# Mutating a nanobody against a DUF1311 protein

The starting design is a 112-residue nanobody that the model cannot place reliably on its target, a DUF1311 domain-containing protein from Rhodobacterales.

Target: MKGLWAVLLLIVPMPAVAQEWDCTDFAALPQQGINACLAEEYARVDAELNAVYQSVLADAQGAMPDLIRTAQRAWIPFRDAACEAEAEFMRGAPAEAALRLSCLIRLTETRTDELGYLDHGE

Starting nanobody: EVQLVESGGGLVQAGGSLRLSCVASGISLSFFPTAWYRQPPGNERDWVATIVGQSPKYADSVKGRFTVSRDNAKNTLYLQMNSLEPEDTATYYCWDMRFRIWGQGTLVTVSS

Structure prediction before any mutation:
Amino acid sequence: MKGLWAVLLLIVPMPAVAQEWDCTDFAALPQQGINACLAEEYARVDAELNAVYQSVLADAQGAMPDLIRTAQRAWIPFRDAACEAEAEFMRGAPAEAALRLSCLIRLTETRTDELGYLDHGE
Amino acid sequence: EVQLVESGGGLVQAGGSLRLSCVASGISLSFFPTAWYRQPPGNERDWVATIVGQSPKYADSVKGRFTVSRDNAKNTLYLQMNSLEPEDTATYYCWDMRFRIWGQGTLVTVSS
């Protein structure tokens, strides 16, 4: 009995070589570099939000953990929808991503501060 | 029309302070990274400070002496400059990321 072996050639895309951008001087960057630098900044502020969120949850007692989780679950879709609305000003343009990322950074930093009021230095 | 207008420059003695303002019209500064740059006489324009969201970042040469802030209600970016040195003498510009535009600049002269 001859088994037909279908060899699935998985085209594994090579990771694009990340171009190093100097994220200190935004005015010197092309739009692609601005977008990359803002994505890096968003990753940093998102990680800080998650760290503060977990710290606040760990210290919270009584009904607070459920209230905080409920508030965060409502906040995430709000953040995404608000930033889609802001990005609409530049729909289809290369700067659309920069608008969305700038909004995400702003709202995420604000949320981190708000959650910090629920945590006394943890 | 989108416009950035800097003000607050002038002549100041070393060790002194100035506060620069950049008033935006036709664009909200709260939505985009905004920055201060400076061009010393006869030199290239150098980055001074950027605010992304609520997070300021500074060039090493000004860290601890300069503070960038934004007043969203007045649509104004500020640069508070303390402990000024003669090397801070430059024309100072604000820059907007959304339209990649510059203000007209305001001259700061720090004398010995």

All structures and outcomes here come from a structural model and are plausible but untested predictions. Numbering is sequential along each chain, without an antibody scheme. Mutations are always in the binder, and each variant is compared with the baseline, the best design so far.

## F to R at position 32

What does a positive charge do in CDR1? Predicted binding is reduced. Neither design has a dependable pose, so contacts cannot say why.

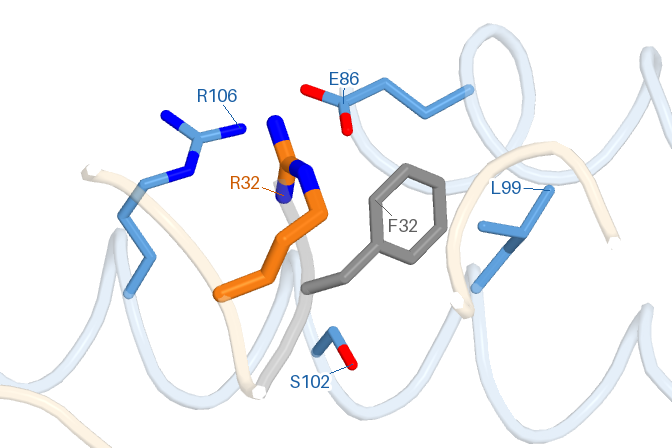
F to R at position 32 near target E86, L99, S102 and R106, with the old side chain gray, the new orange and the target blue. In every panel, a dashed line is a polar contact in that particular model; the description keeps to bonds found in a majority of the models.

## F to S at position 31, P to E at 33, Q to N at 54

How does a more polar CDR1 fare alongside a shorter amide in CDR2? This variant is expected to be a weaker binder. Its placement stays uncertain, and no mutation can be singled out.

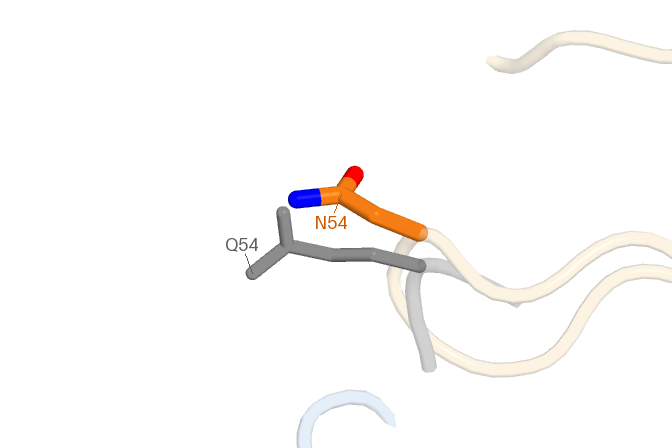
Q to N at position 54, with the old binder laid onto the new pose and no target residue near enough to draw.

## F to Y at position 31, P to W at 33, R to E at 98

What about larger CDR1 side chains and a reversed CDR3 charge? The combination is predicted to be harmful, again without a reliable interface to interpret.

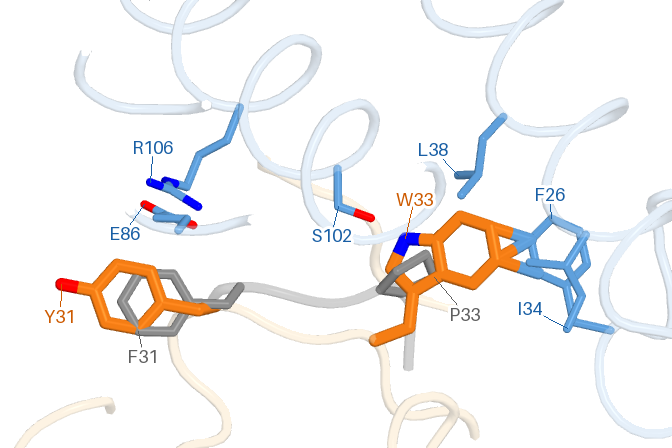
P to W at position 33 and F to Y at 31, with target F26, I34, L38, E86, S102 and R106.

## S to A at position 30

Does this CDR1 hydroxyl matter? Predicted binding is essentially unchanged, and the pose remains unresolved. The starting design is still the baseline.

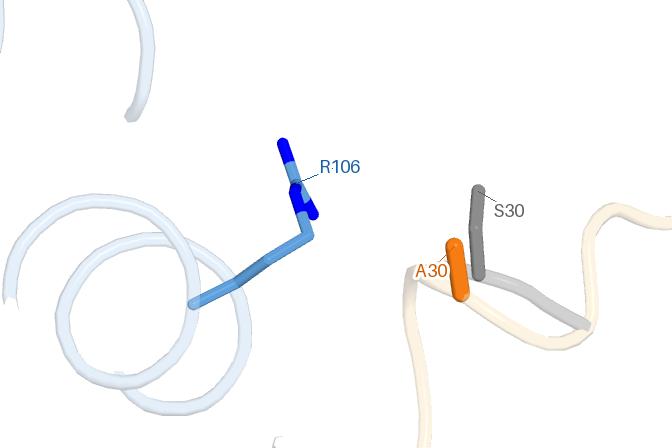
S to A at position 30, with target R106.

## R to Q at position 100

What follows from removing a CDR3 charge? Predicted binding is improved, and this variant becomes the baseline. A pose emerges in which binder Q100 grazes target Q31 and I34. A neutral amide may suit these uncharged neighbours better, though such light contact explains little.

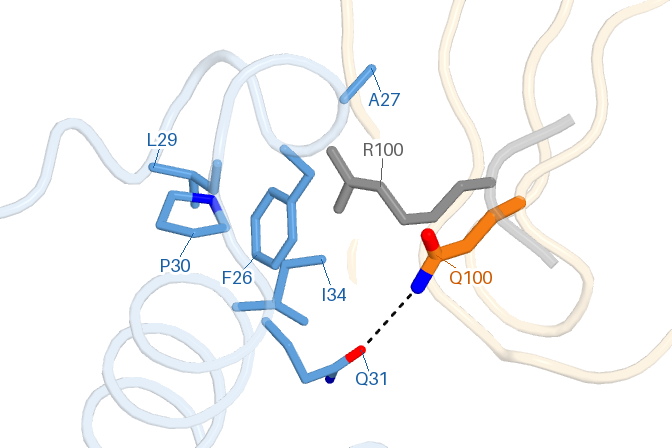
R to Q at position 100, with target F26, Q31 and I34 among its neighbours.

## P to N at position 33

How does CDR1 respond to exchanging proline for an amide? This is expected to be a much weaker binder. Binder P33 only brushes target F26, L38 and S102, yet with asparagine the pose becomes uncertain. The ring may hold the loop in shape.

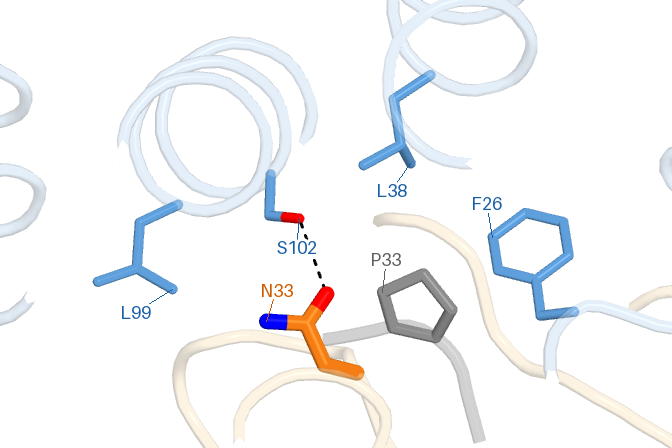
P to N at position 33, with target F26, L38, L99 and S102.

## F to L at position 31

Does this CDR1 position need a ring? The mutation is predicted to be harmless, and the baseline stays. Phenylalanine rests against target R106, whereas leucine lightly touches E86, S102 and R106, apparently an even trade.

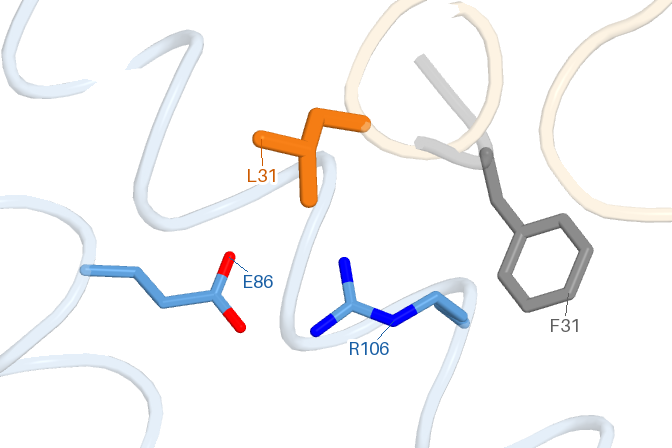
F to L at position 31, with target E86 and R106.

## V to K at position 52, W to V at 95, M to T at 97

What happens when CDR2 gains a charge and two CDR3 side chains shrink? Predicted binding is sharply reduced, and the pose is lost. In the baseline, binder V52 meets target F26, W95 covers F26 and A27, and M97 contacts I34 and A98. Disturbing this nonpolar cluster is a likely cause, though the mutations cannot be separated.

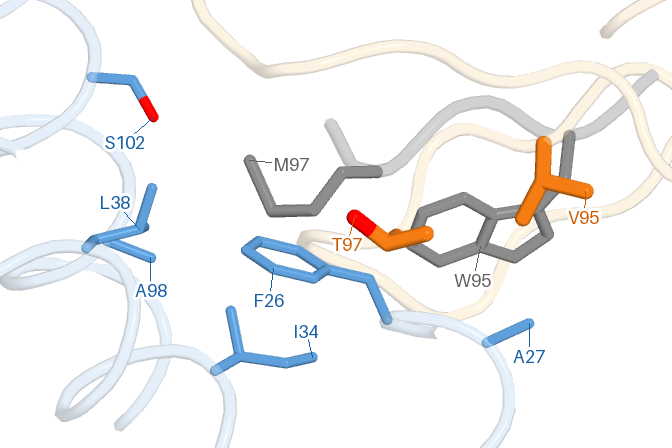
M to T at position 97 and W to V at 95, with target F26, A27, I34, L38 and A98.

## T to H at position 50, V to K at 52, W to L at 95

How does that lysine fare in different company? This too is expected to be a far weaker binder, with no settled placement. Binder T50's hydrogen bond to the target T24 backbone is at stake, along with the contacts of V52 and W95 with target F26. Lysine or loss of tryptophan could explain both results, but neither is tested alone.

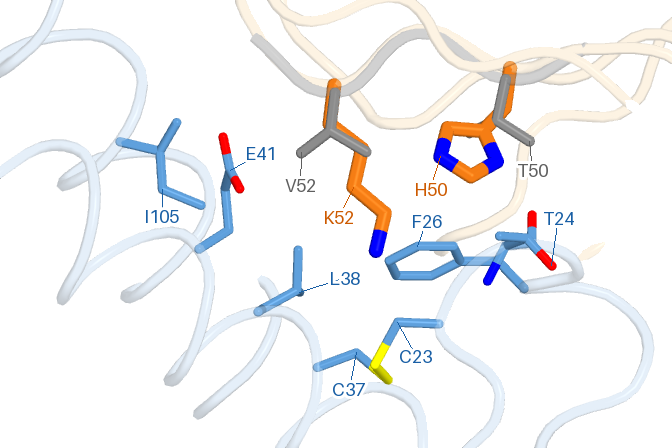
V to K at position 52 and T to H at 50, laid onto the baseline's pose, with target T24, F26, L38 and E41.

## S to G at position 55

What does this CDR2 side chain contribute? Removing it is predicted to be harmful. Serine hydrogen-bonds to target R44, while glycine keeps no lasting contact and may also loosen the loop.

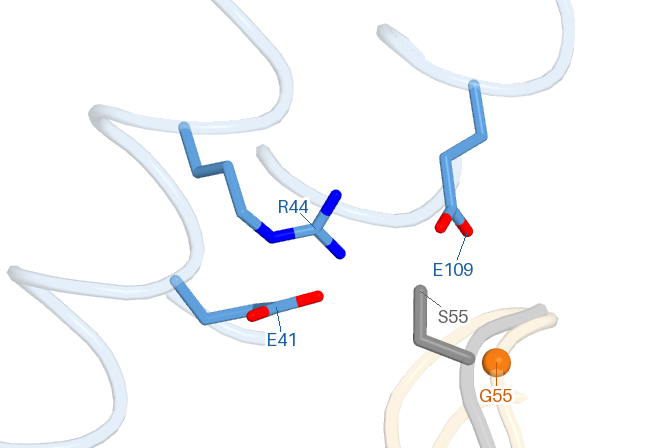
S to G at position 55, with target E41, R44 and E109.

## R to I at position 98

How does a branched hydrocarbon compare with this CDR3 arginine? Predicted binding is greatly improved, giving a new baseline. Arginine only skims target F89, but isoleucine nestles against M90, A98 and L99, a nonpolar patch that probably suits it better than a charge.

The interface also shifts elsewhere. Binder P33 now rests on target S102, binder V52 moves from target F26 to L38, and binder K57 forms a salt bridge with target E41. Binder S55 loses its bond to target R44.

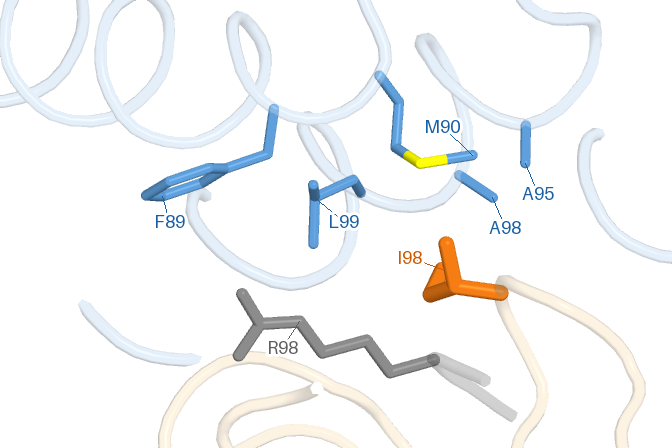
R to I at position 98, with target F89, M90, A95, A98 and L99.

## S to N at position 28

Does an amide early in CDR1 make a difference? Predicted binding is about the same. Neither side chain stays in contact with the target, and serine is retained.

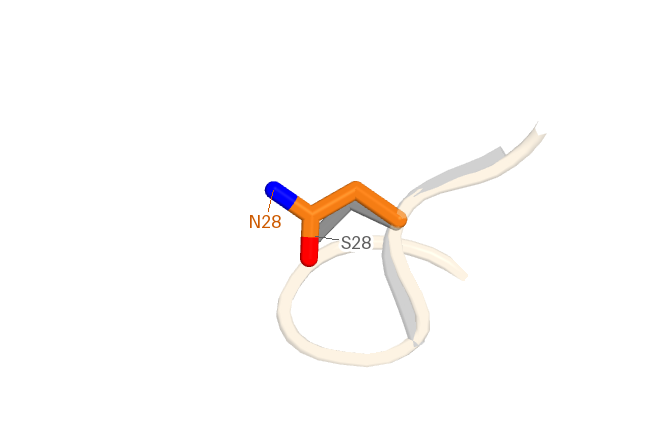
S to N at position 28, with no target residue near enough to draw.

## F to L at position 31, F to H at 32, V to I at 52

What if both CDR1 phenylalanines are replaced while CDR2 gains a carbon? This variant is expected to be a stronger binder, and all three mutations enter the baseline.

Binder L31 keeps phenylalanine's contact with target E86, gives up F89 and hydrogen-bonds through its backbone to S102. Binder H32 touches target L99 more lightly than phenylalanine did. Binder I52 adds target F26 to valine's contacts with L38 and I105, and binder Q100 settles against target I34. Fuller nonpolar packing may help, but credit belongs to the set, especially as leucine alone was neutral earlier.

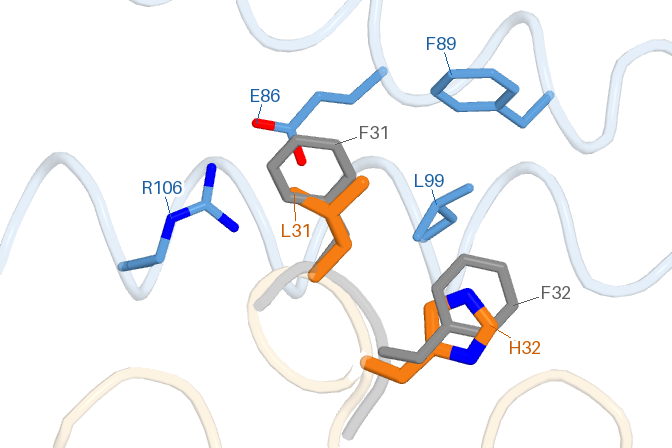
F to L at position 31 and F to H at 32, with target E86, F89, L99 and R106.

## I to L at position 98

Does the branching point matter here? Predicted binding is effectively unchanged, so isoleucine stays. Leucine covers the same target M90, A98 and L99, suggesting that either shape fits. Binder W47 gains a hydrogen bond to the target T24 backbone, without evident benefit.

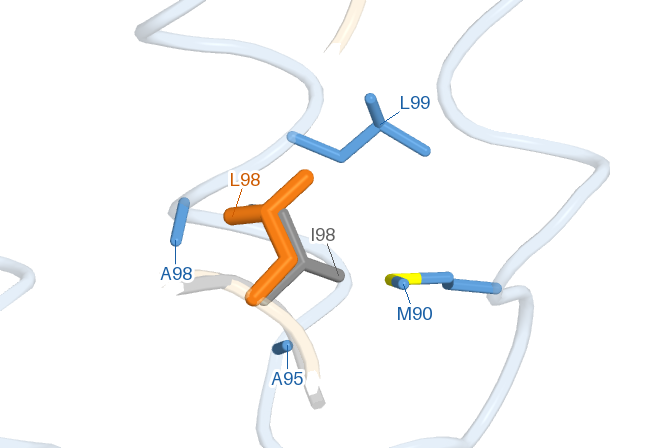
I to L at position 98, with target M90, A95, A98 and L99.

## I to Y at position 98

How does an aromatic ring fare in the same place? It is predicted to be very harmful. Tyrosine keeps target L99 but loses M90 and A98. Binder F99 also leaves target M90, binder Q100 leaves target I34, and binder L31 loses its hydrogen bond, although W47 gains the bond to target T24. The bulky, polar-tipped ring probably displaces its neighbours.

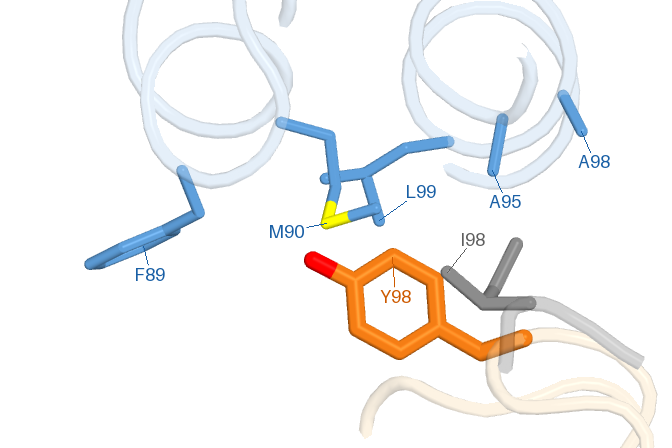
I to Y at position 98, with target F89, M90, A95, A98 and L99.

## L to I at position 31

Does branching matter in CDR1? The swap is predicted to be harmless, and leucine stays. Both residues lie against target E86 and hydrogen-bond to target S102 through the backbone, which they share.

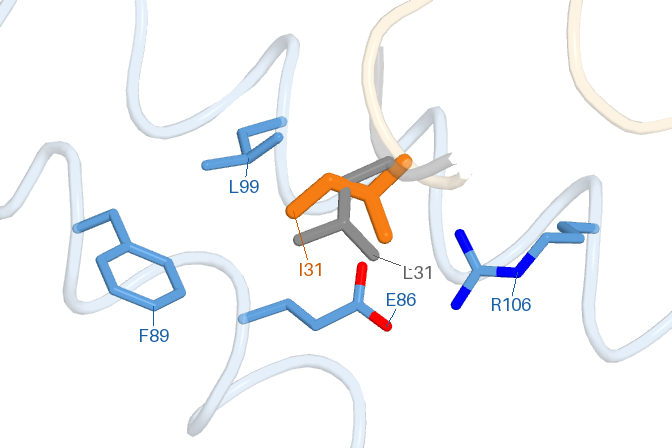
L to I at position 31, with target E86, F89, L99 and R106.

## G to A at position 53, Q to S at 54, M to L at 97

What do these changes across CDR2 and CDR3 add up to? Predicted binding is roughly unchanged, and the baseline holds. Binder A53 sits against target I105 and R106, which glycine only grazes. Binder S54 hydrogen-bonds to target E109 but lacks glutamine's bonds to T110 and the R106 backbone. Binder L97 keeps target F26 and I34 but loses L38. Binder W47 gains its bond and L31 loses its own, so gains and losses may cancel.

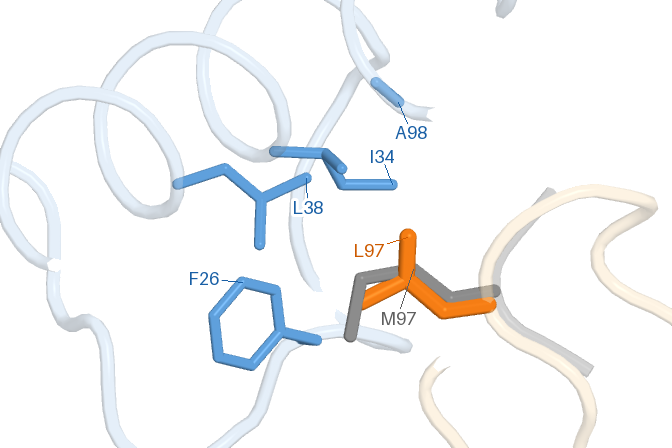
M to L at position 97, with target F26, I34, L38 and A98.

## S to Y at position 55

What does a much larger hydroxyl-bearing side chain do here? Predicted binding stays level, and serine is kept. Serine now hydrogen-bonds to target E109, whereas tyrosine lies against E109 and bonds to D113. Binder I52 gains contact with target S102, perhaps offset by the loss of binder L31's hydrogen bond and binder Q54's packing against target E109.

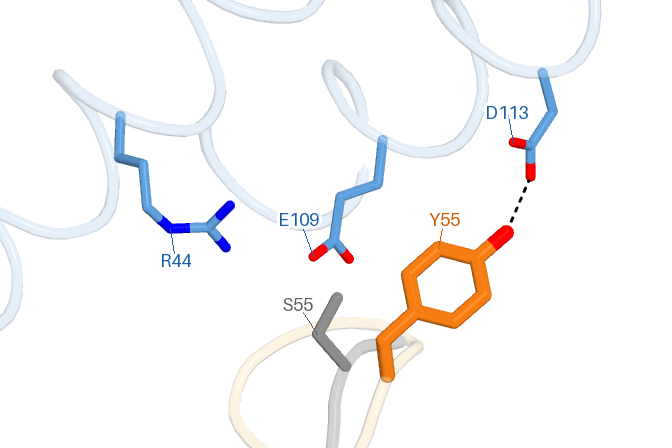
S to Y at position 55, with target R44, E109 and D113.

## G to A at position 53

What does this methyl group do alone? It is predicted to be harmless but brings no gain. Alanine again fits more closely than glycine against target I105 and R106, while binder L31's hydrogen bond and binder Q54's packing against target E109 disappear.

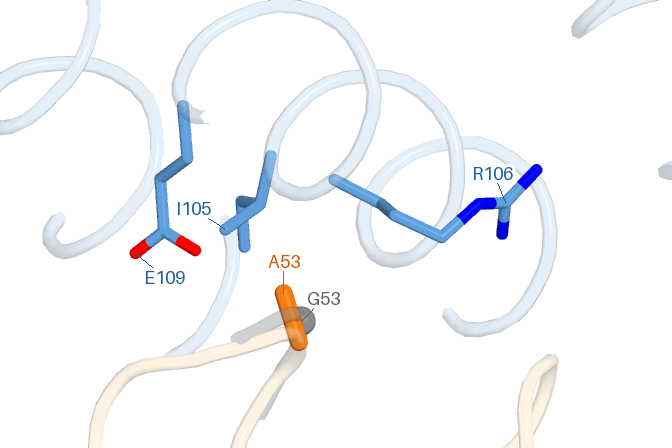
G to A at position 53, with target I105, R106 and E109.

## The resulting design

The best design carries F to L at position 31, F to H at 32, V to I at 52, R to I at 98 and R to Q at 100. It has a confidently modelled interface and is expected to be a much stronger binder than the start.

Final nanobody: EVQLVESGGGLVQAGGSLRLSCVASGISLSLHPTAWYRQPPGNERDWVATIIGQSPKYADSVKGRFTVSRDNAKNTLYLQMNSLEPEDTATYYCWDMIFQIWGQGTLVTVSS

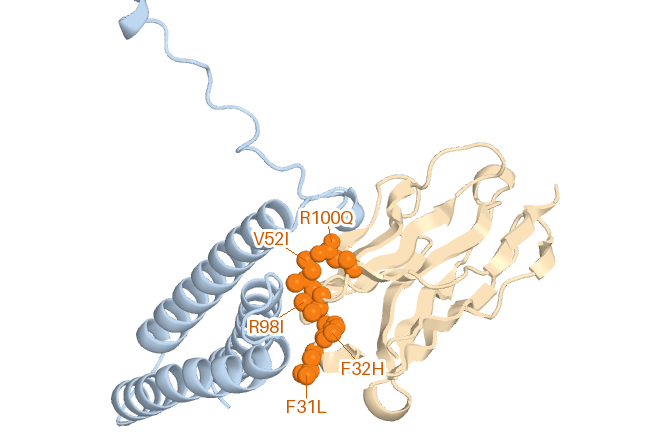
The final complex, with the target pale blue, the binder pale orange and mutated side chains as orange spheres.

## What this target wants

The predictions favor a nonpolar centre. Binder position 98 needs a medium aliphatic side chain, isoleucine or leucine, against target M90, A98 and L99, with binder F99 also covering M90. Binder I52, W95 and M97 surround target F26 and between them reach A27, I34, L38 and I105. In CDR1, the model favors proline at 33 and accepts leucine or isoleucine at 31.

Polar side chains suit the edges. Binder Q100 hydrogen-bonds to target Q31, binder Q54 to target R106, E109 and T110, and binder K57 pairs with target E41 despite nearby R44. Serine or tyrosine at binder position 55 can reach the target's acidic residues. Framework residues Y37, W47 and W102, never mutated here, contact the target from T24 to A27, with Y37 adding hydrogen bonds.

The predictions argue against arginine or tyrosine at binder position 98, arginine at 100, asparagine at 33 and, in the earlier pose, glycine at 55. They also disfavor combining lysine at 52 with a smaller side chain at 95.